A proline sits on a helix at this binding site, its ring offering a small nonpolar surface and its backbone oxygen free to accept a hydrogen bond. It belongs to the target, an antibiotic biosynthesis monooxygenase from Oceanospirillales, which was paired here with a 66-residue minibinder.

Target sequence: MIKVIIERVVDNDLVGHYETFVKQTFQAVVQAPGFVGCEALKNLQQPNHRFIITQWDNVQSWQNWQHSETRQSLVANIQPMLLHEEKVVILSD

Starting binder: GYLQDGIDYVEDFIENDDPSPADRKQATADLRYLKRAKESGEPSRADARELYLMFKGAVDAALANQ

A model of the two together, with the target as the first chain:
Amino acid sequence: MIKVIIERVVDNDLVGHYETFVKQTFQAVVQAPGFVGCEALKNLQQPNHRFIITQWDNVQSWQNWQHSETRQSLVANIQPMLLHEEKVVILSD
Amino acid sequence: GYLQDGIDYVEDFIENDDPSPADRKQATADLRYLKRAKESGEPSRADARELYLMFKGAVDAALANQ
């Protein structure tokens, strides 16, 4: 069981569109083998700083999703809304 | 293609429809996004159509509130 945390800094004027694309990502990821759950959170003091916490059975399940055409297409729509490249941390106990 | 259609639609709104300052700011940000998305490479035709409809819808909503 692992967690993957994605940190994004979103253009303030594009946050509404960003949230729409995150919802589409969540609708797709529930079909991914080994997916356990996810949540979208924001920094209350800097609301354009957004965090996605995902949980997976194992690293291979995350890597299969990460490299899928489905995820790559969805991230391609999100990337232009970010002020810089997202940060990704893969965590285990 | 659909991303260029979206760019043209948002530009026409900015240039020809005298948007409010708030709507101009939003449309300018939307235009920036569409141009970046087109420069990043071509999405699938279905993905490009979805983007076009989203941003066209935003302009149409702004026009309805004028």

All the structures and outcomes described here were predicted by a model, and none was measured in an experiment.

The proline, P80, shared the site with the target's helical residues H17, F21, S73, A76, N77 and M81, and with D11, D13 and L14 in a loop. The starting binder met this surface with two helices. On helix 2, K25, Q26 and A29 gathered around the target's D13, while D30 hydrogen bonded to the target's H17 and R32 paired with its D11. Farther along, the binder's Y33 and R36 both lay against P80. On helix 3, D47 hydrogen bonded to the target's S73, and L51, M54 and F55 covered the surface formed by its H17, F21 and N77. Each trial made one edit to the running best, which at first was the starting binder.

Trial 1 changed E to R at position 50, on helix 3. Per the model, binding moved neither up nor down relative to the running best. The glutamate had only grazed the target's Q24, and the arginine brushed F21, Q24, S73 and N77 without settling on any. Elsewhere, the binder's A37 gained packing against the target's P80, while Y33 lost its packing against N77. Tolerance of a charge reversal suggested a peripheral position, and the edit was not kept.

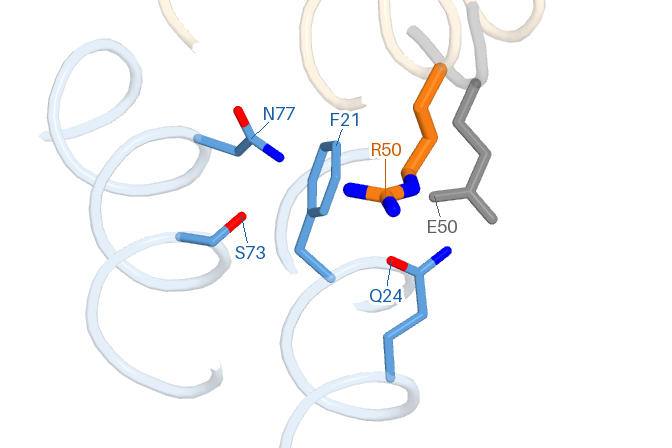
E to R at position 50, with the old side chain in gray, the new one in orange and the target's F21, Q24, S73 and N77 in blue. Each close-up shows one of several predicted models, with close polar atoms joined by dashes; the text follows the consensus of the predictions, so the two can differ.

In trial 2, the model said that A to V at position 37 weakened the interface with the target. This alanine on helix 2 had made only glancing contact with the target's P80. With valine, the binder could not be placed reliably, so crowding by the branched side chain was a possibility that no contacts could confirm.

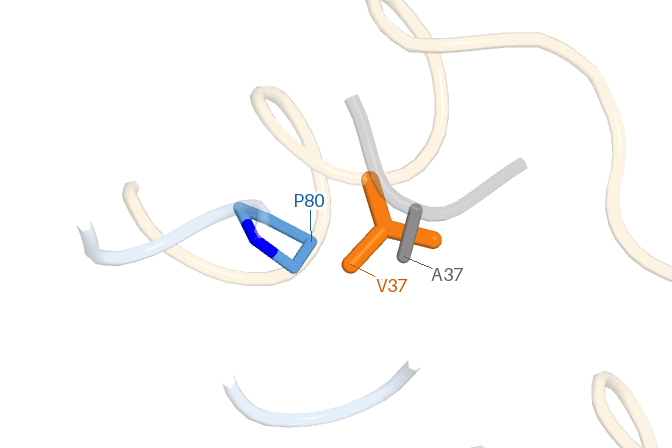
A to V at position 37, beside the target's P80.

Trial 3 changed A to E at position 37, and here the edit lowered predicted binding. Again the model reached no dependable arrangement of the complex. Glutamate is larger than alanine and costly to remove from water, and either property might have been unwelcome beside the ring of the target's P80.

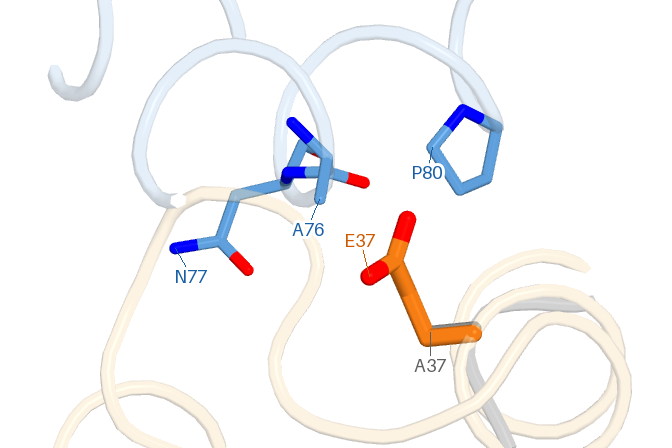
A to E at position 37, with the variant laid onto the earlier design's pose near the target's A76, N77 and P80.

It was Y to N at position 33 that trial 4 examined, and predicted binding worsened greatly. From helix 2, the tyrosine had nestled against the target's L14, N77, P80 and M81 and hydrogen bonded to the backbone of N77. The variant gave no trustworthy structure. Asparagine can form hydrogen bonds too, but it probably lacked both the reach and the broad ring needed to span this patch.

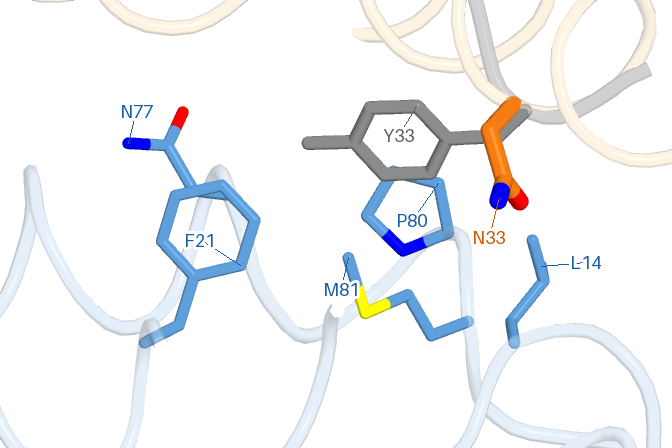
Y to N at position 33, overlaid on the earlier design's pose among the target's L14, F21, N77, P80 and M81.

Trial 5 changed R to V at position 36, on helix 2, and per the model, binding moved downward. Arginine had used both features of the target's P80, resting against it and donating a hydrogen bond to its backbone. The variant's placement was uncertain, but a valine side chain is short and has no donor, which may account for the loss.

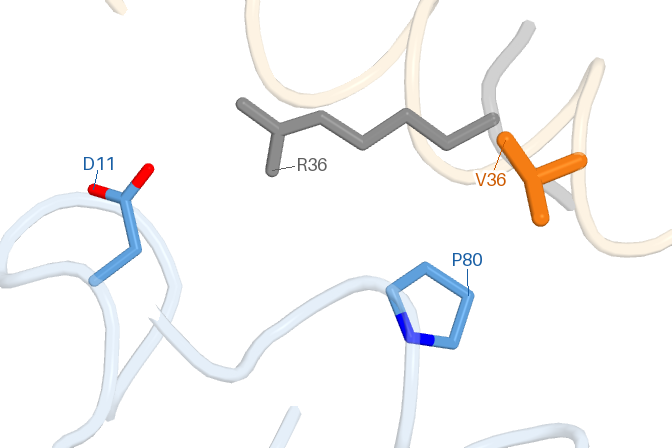
R to V at position 36, with the target's D11 and P80.

For trial 6, the model said that Q to E at position 26 weakened the interface. This glutamine on helix 2 had hydrogen bonded to the backbone of the target's D13, and no reliable complex emerged without it. Glutamate has nearly the same shape, so the likely trouble was chemical: it gave up the amide donor and brought a negative charge toward an already acidic loop.

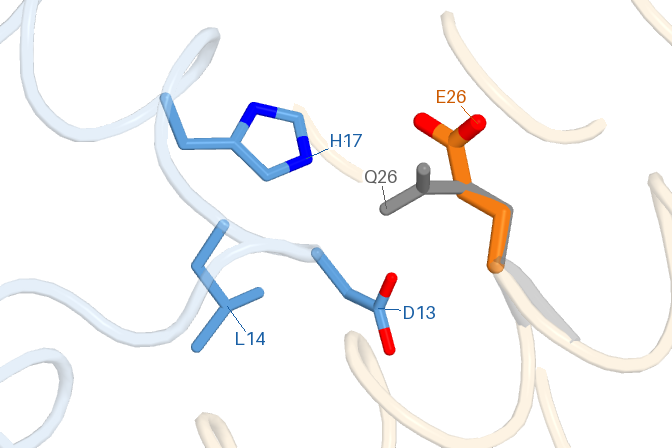
Q to E at position 26, laid onto the earlier design's pose beside the target's D13, L14 and H17.

Trial 7 changed A to R at position 29, also on helix 2. Here the edit lowered computed binding. Alanine had sat directly against the target's D13, and the model could not position the arginine variant with confidence. A positive charge near an aspartate looks attractive, but the space was probably too tight for so long a side chain. The starting binder remained the running best.

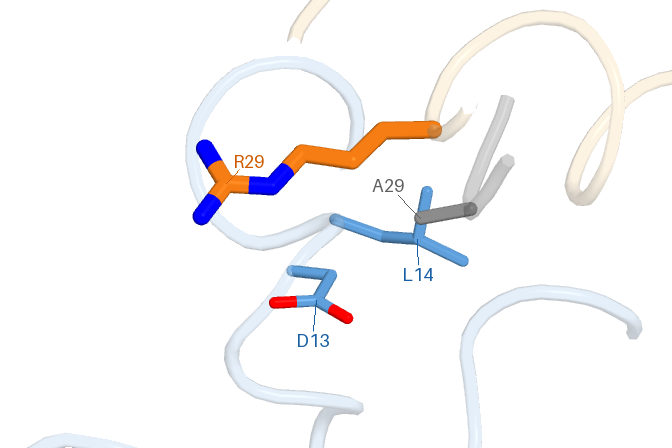
A to R at position 29, with the target's D13 and L14.

Trial 8 concerned D to N at position 47, on helix 3, and predicted binding improved. The aspartate had hydrogen bonded to the target's S73, whereas the asparagine bonded to its N77. Both partners are polar but uncharged, so a neutral amide of the same length, able to donate as well as accept, may have been easier to bury there than a carboxylate. This variant became the running best.

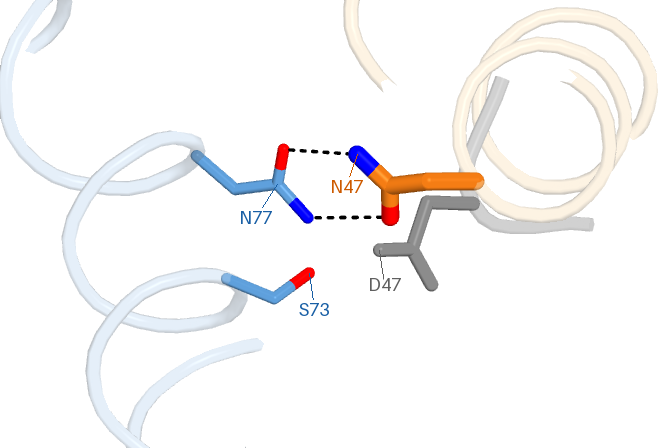
D to N at position 47, with the target's S73 and N77.

Trial 9 changed P to V at position 43, in a binder loop. Per the model, binding moved upward relative to the running best. The proline had made no consistent contact, while valine lightly met the target's A76 and N77. The binder's K25, A29 and A37 also gained packing against the target's D13, L14 and P80, respectively. In exchange, the target's N77 lost its hydrogen bond with N47 and its packing with Y33 and L51. A new nonpolar contact or a slight reseating of the binder could have supplied the benefit. V43 was carried forward with N47.

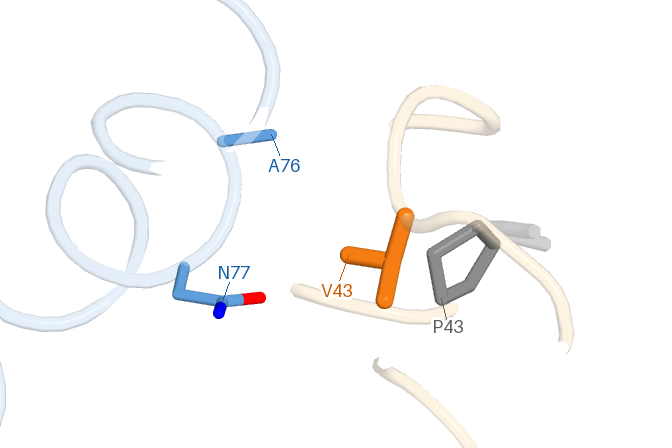
P to V at position 43, near the target's A76 and N77.

In trial 10, the model said that K to H at position 25 strengthened the interface with the target. The lysine, on helix 2, had lain against the target's D13 and formed a salt bridge with it. Histidine kept the packing and made a hydrogen bond instead, while the binder's R32 picked up a salt bridge to D13. The binder's V43 also settled onto the target's A76, and N47 bonded to the backbone of S73, although A29 lost contact with L14. The compact ring perhaps let histidine and arginine share the aspartate. H25 joined V43 and N47 in the running best.

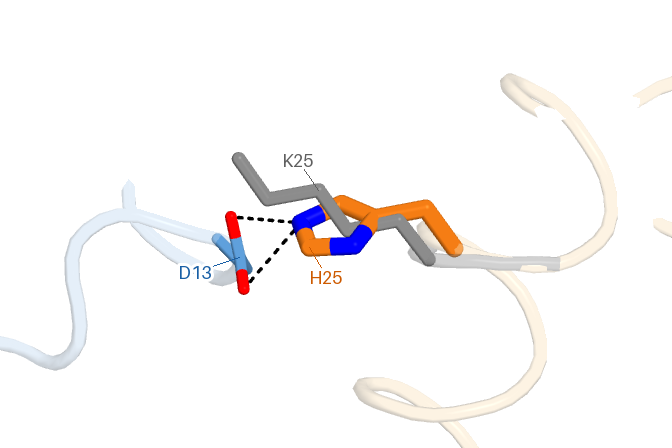
K to H at position 25, beside the target's D13.

Trial 11 changed R to L at position 36, and here predicted binding fell. Leucine only skimmed the target's P80 and could not replace arginine's hydrogen bond to its backbone. The binder's A37 and V43 also lost their packing against the target's P80 and A76. As with valine, a purely nonpolar side chain seemed a poor substitute for a long one with a polar tip.

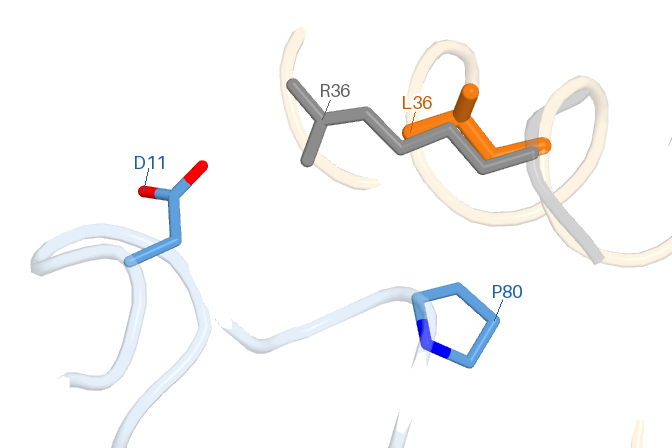
R to L at position 36, with the target's D11 and P80.

It was A to F at position 29 that came in trial 12, and computed binding worsened sharply. Phenylalanine still touched the target's D13, as alanine had, but the binder's H25 lost both its hydrogen bond and its packing there, and V43 came off the target's A76. Position 29 lies one helical turn from H25, so the ring probably displaced its neighbor. Together with the arginine variant, this suggested a limit on size.

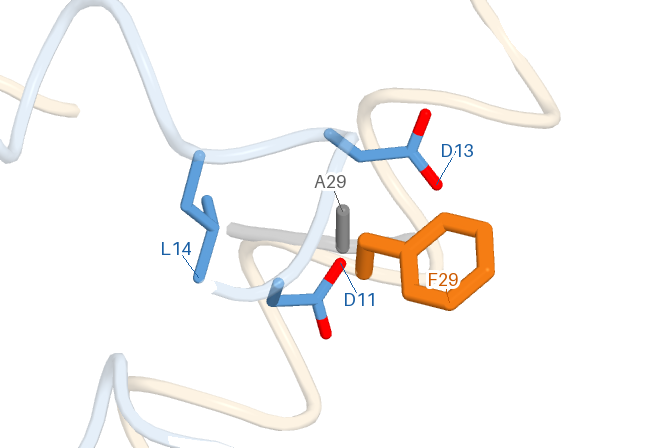
A to F at position 29, with the target's D11, D13 and L14.

Trial 13 changed N to Q at position 47. Per the model, binding moved steeply downward. Asparagine in the running best had hydrogen bonded to both the backbone and the side chain of the target's S73 while resting against N77. Glutamine retained only the contact with N77. The two residues carry the same amide, so the extra methylene presumably pushed that group out of register with the serine.

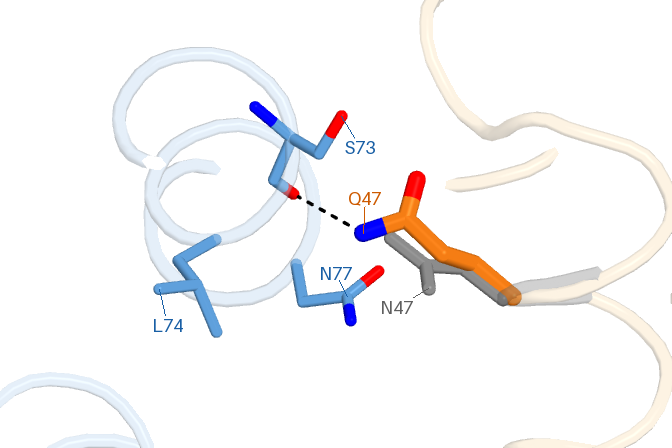
N to Q at position 47, with the target's S73, L74 and N77.

For trial 14, the model said that R to K at position 32 greatly weakened the interface. From helix 2, arginine had formed salt bridges with the target's D11 and D13, but lysine reached only D11. The binder's D30 also lost its hydrogen bond to the target's H17, and V43 its packing against A76. With the charge unchanged, the likely difference was arginine's broad, forked end, which can engage neighboring carboxylates at once.

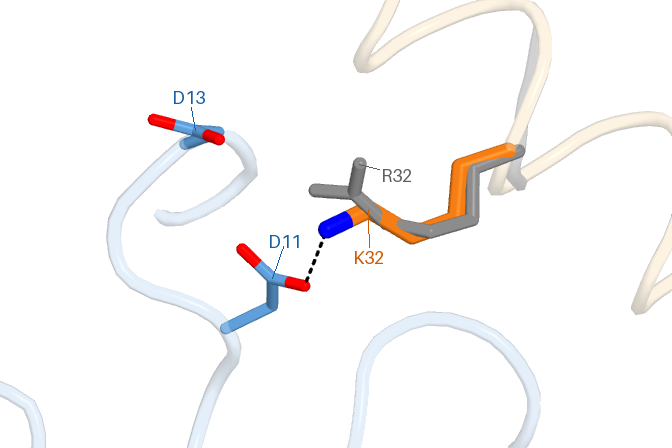
R to K at position 32, with the target's D11 and D13.

Trial 15 repeated A to V at position 37, now in the binder carrying H25, V43 and N47. Here too the edit lowered predicted binding. Both alanine and valine rested against the target's P80, while the target's N77 traded packing with the binder's N47 for packing with L51. That exchange hinted at a small shift caused by the added bulk, though it did not clearly explain the loss.

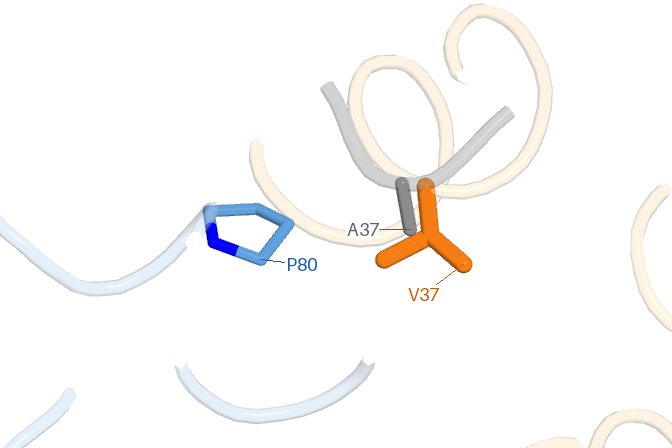
A to V at position 37, shown with the target's P80.

The edit in trial 16 was V to S at position 43, and modelled binding became much worse. Valine had leaned on the target's A76, whereas serine found no lasting contact. The binder's A37 also came away from the target's P80. At the target's N77, N47 swapped packing for a hydrogen bond and L51 gained packing, evidently without making up the difference. The loop seemed to need a nonpolar side chain that projected far enough to meet A76.

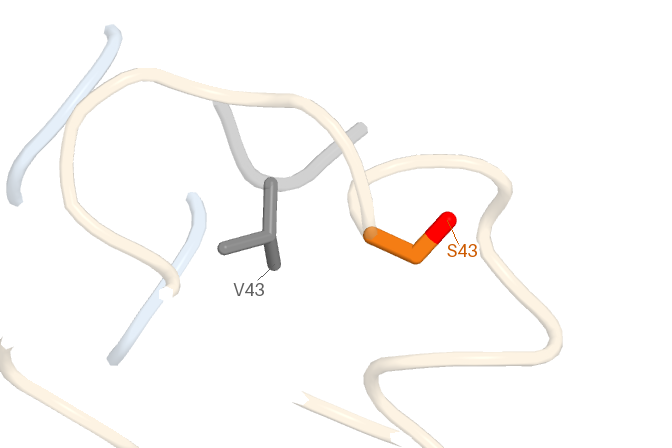
V to S at position 43, with the old binder laid onto the new pose and no target residue close enough to be drawn.

Trial 17 changed A to L at position 37, and per the model, binding moved downward. Leucine preserved the contact with the target's P80, but the binder's V43 left A76 and N47 lost its bond to the backbone of S73. At the target's N77, N47 again exchanged packing for a hydrogen bond, and L51 moved into contact. Every replacement tried at position 37 was larger than alanine, consistent with extra bulk disturbing the fit nearby.

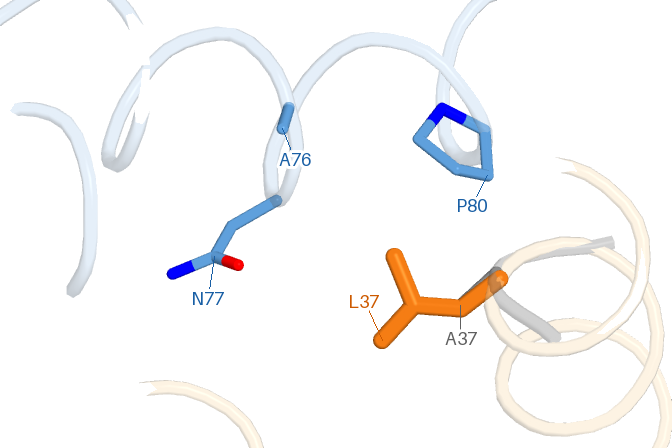
A to L at position 37, with the target's A76, N77 and P80.

In trial 18, the model said that Y to L at position 33 severely weakened the interface. No dependable structure remained to compare with tyrosine's seat among the target's L14, N77, P80 and M81. Leucine offers nonpolar surface, but neither a flat ring nor a hydroxyl for the backbone of N77. Since asparagine had also fared badly, the position probably relied on reach, packing and hydrogen bonding together.

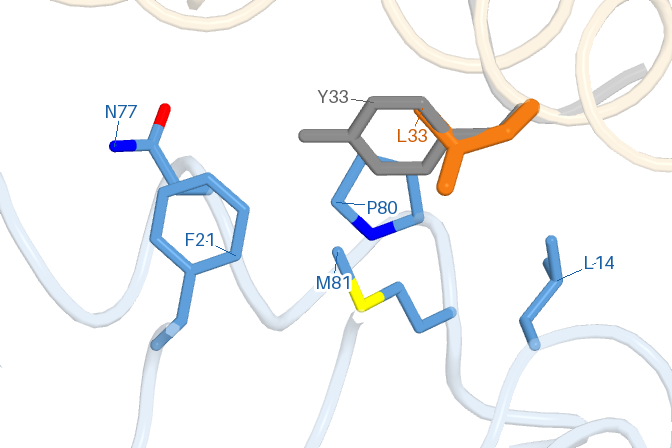
Y to L at position 33, among the target's L14, F21, N77, P80 and M81.

Trial 19 changed R to W at position 36. Here the edit lowered predicted binding by a wide margin, and the binder's placement became uncertain. Tryptophan does have a hydrogen bond donor, but it is fixed in a bulky, rigid ring. It presumably could not lie along the target's P80 and reach the backbone as the flexible arginine had.

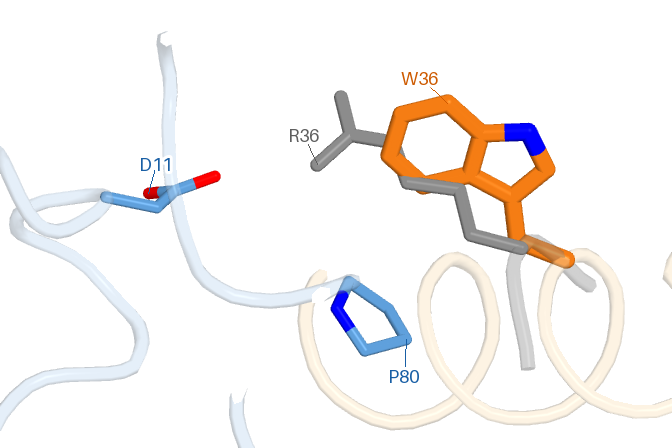
R to W at position 36, with the target's D11 and P80.

The best design overall was the one from trial 10, which combined D to N at position 47, P to V at position 43 and K to H at position 25. Its predicted binding ranked far above that of the starting binder, and its interface was modelled with confidence.

Final binder: GYLQDGIDYVEDFIENDDPSPADRHQATADLRYLKRAKESGEVSRANARELYLMFKGAVDAALANQ

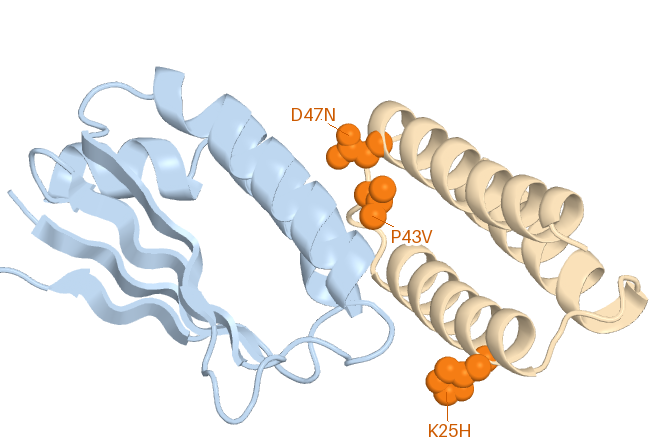
The whole final complex, with the target in pale blue, the binder in pale orange and the side chains that differ from the start as orange spheres.

At the target's acidic loop, the predictions favored a binder with histidine at position 25 to hydrogen bond to D13, neutral glutamine at 26 to meet that residue's backbone, and arginine at 32 to bridge D11 and D13. Around the target's P80, they favored tyrosine at 33 and arginine at 36, each combining packing with a hydrogen bond to the target's backbone. Nearby, they preferred nonpolar valine at 43 against the target's A76, and the short amide of asparagine at 47 against its S73 and N77. The binder's D30, L51, M54 and F55 completed the interface over the target's H17 and F21 but were never varied, while position 50 tolerated either charge.

The predictions disfavored enlarging the alanines at positions 29 and 37, placing a negative charge at 26 or 47, and putting a small polar residue at 43. They also went against every replacement tried at 33 and 36, and strongly against seemingly conservative ones, lysine at 32 and glutamine at 47. In the model, this target favored small side chains where the binder came closest, and polar groups with the length and shape to reach their partners.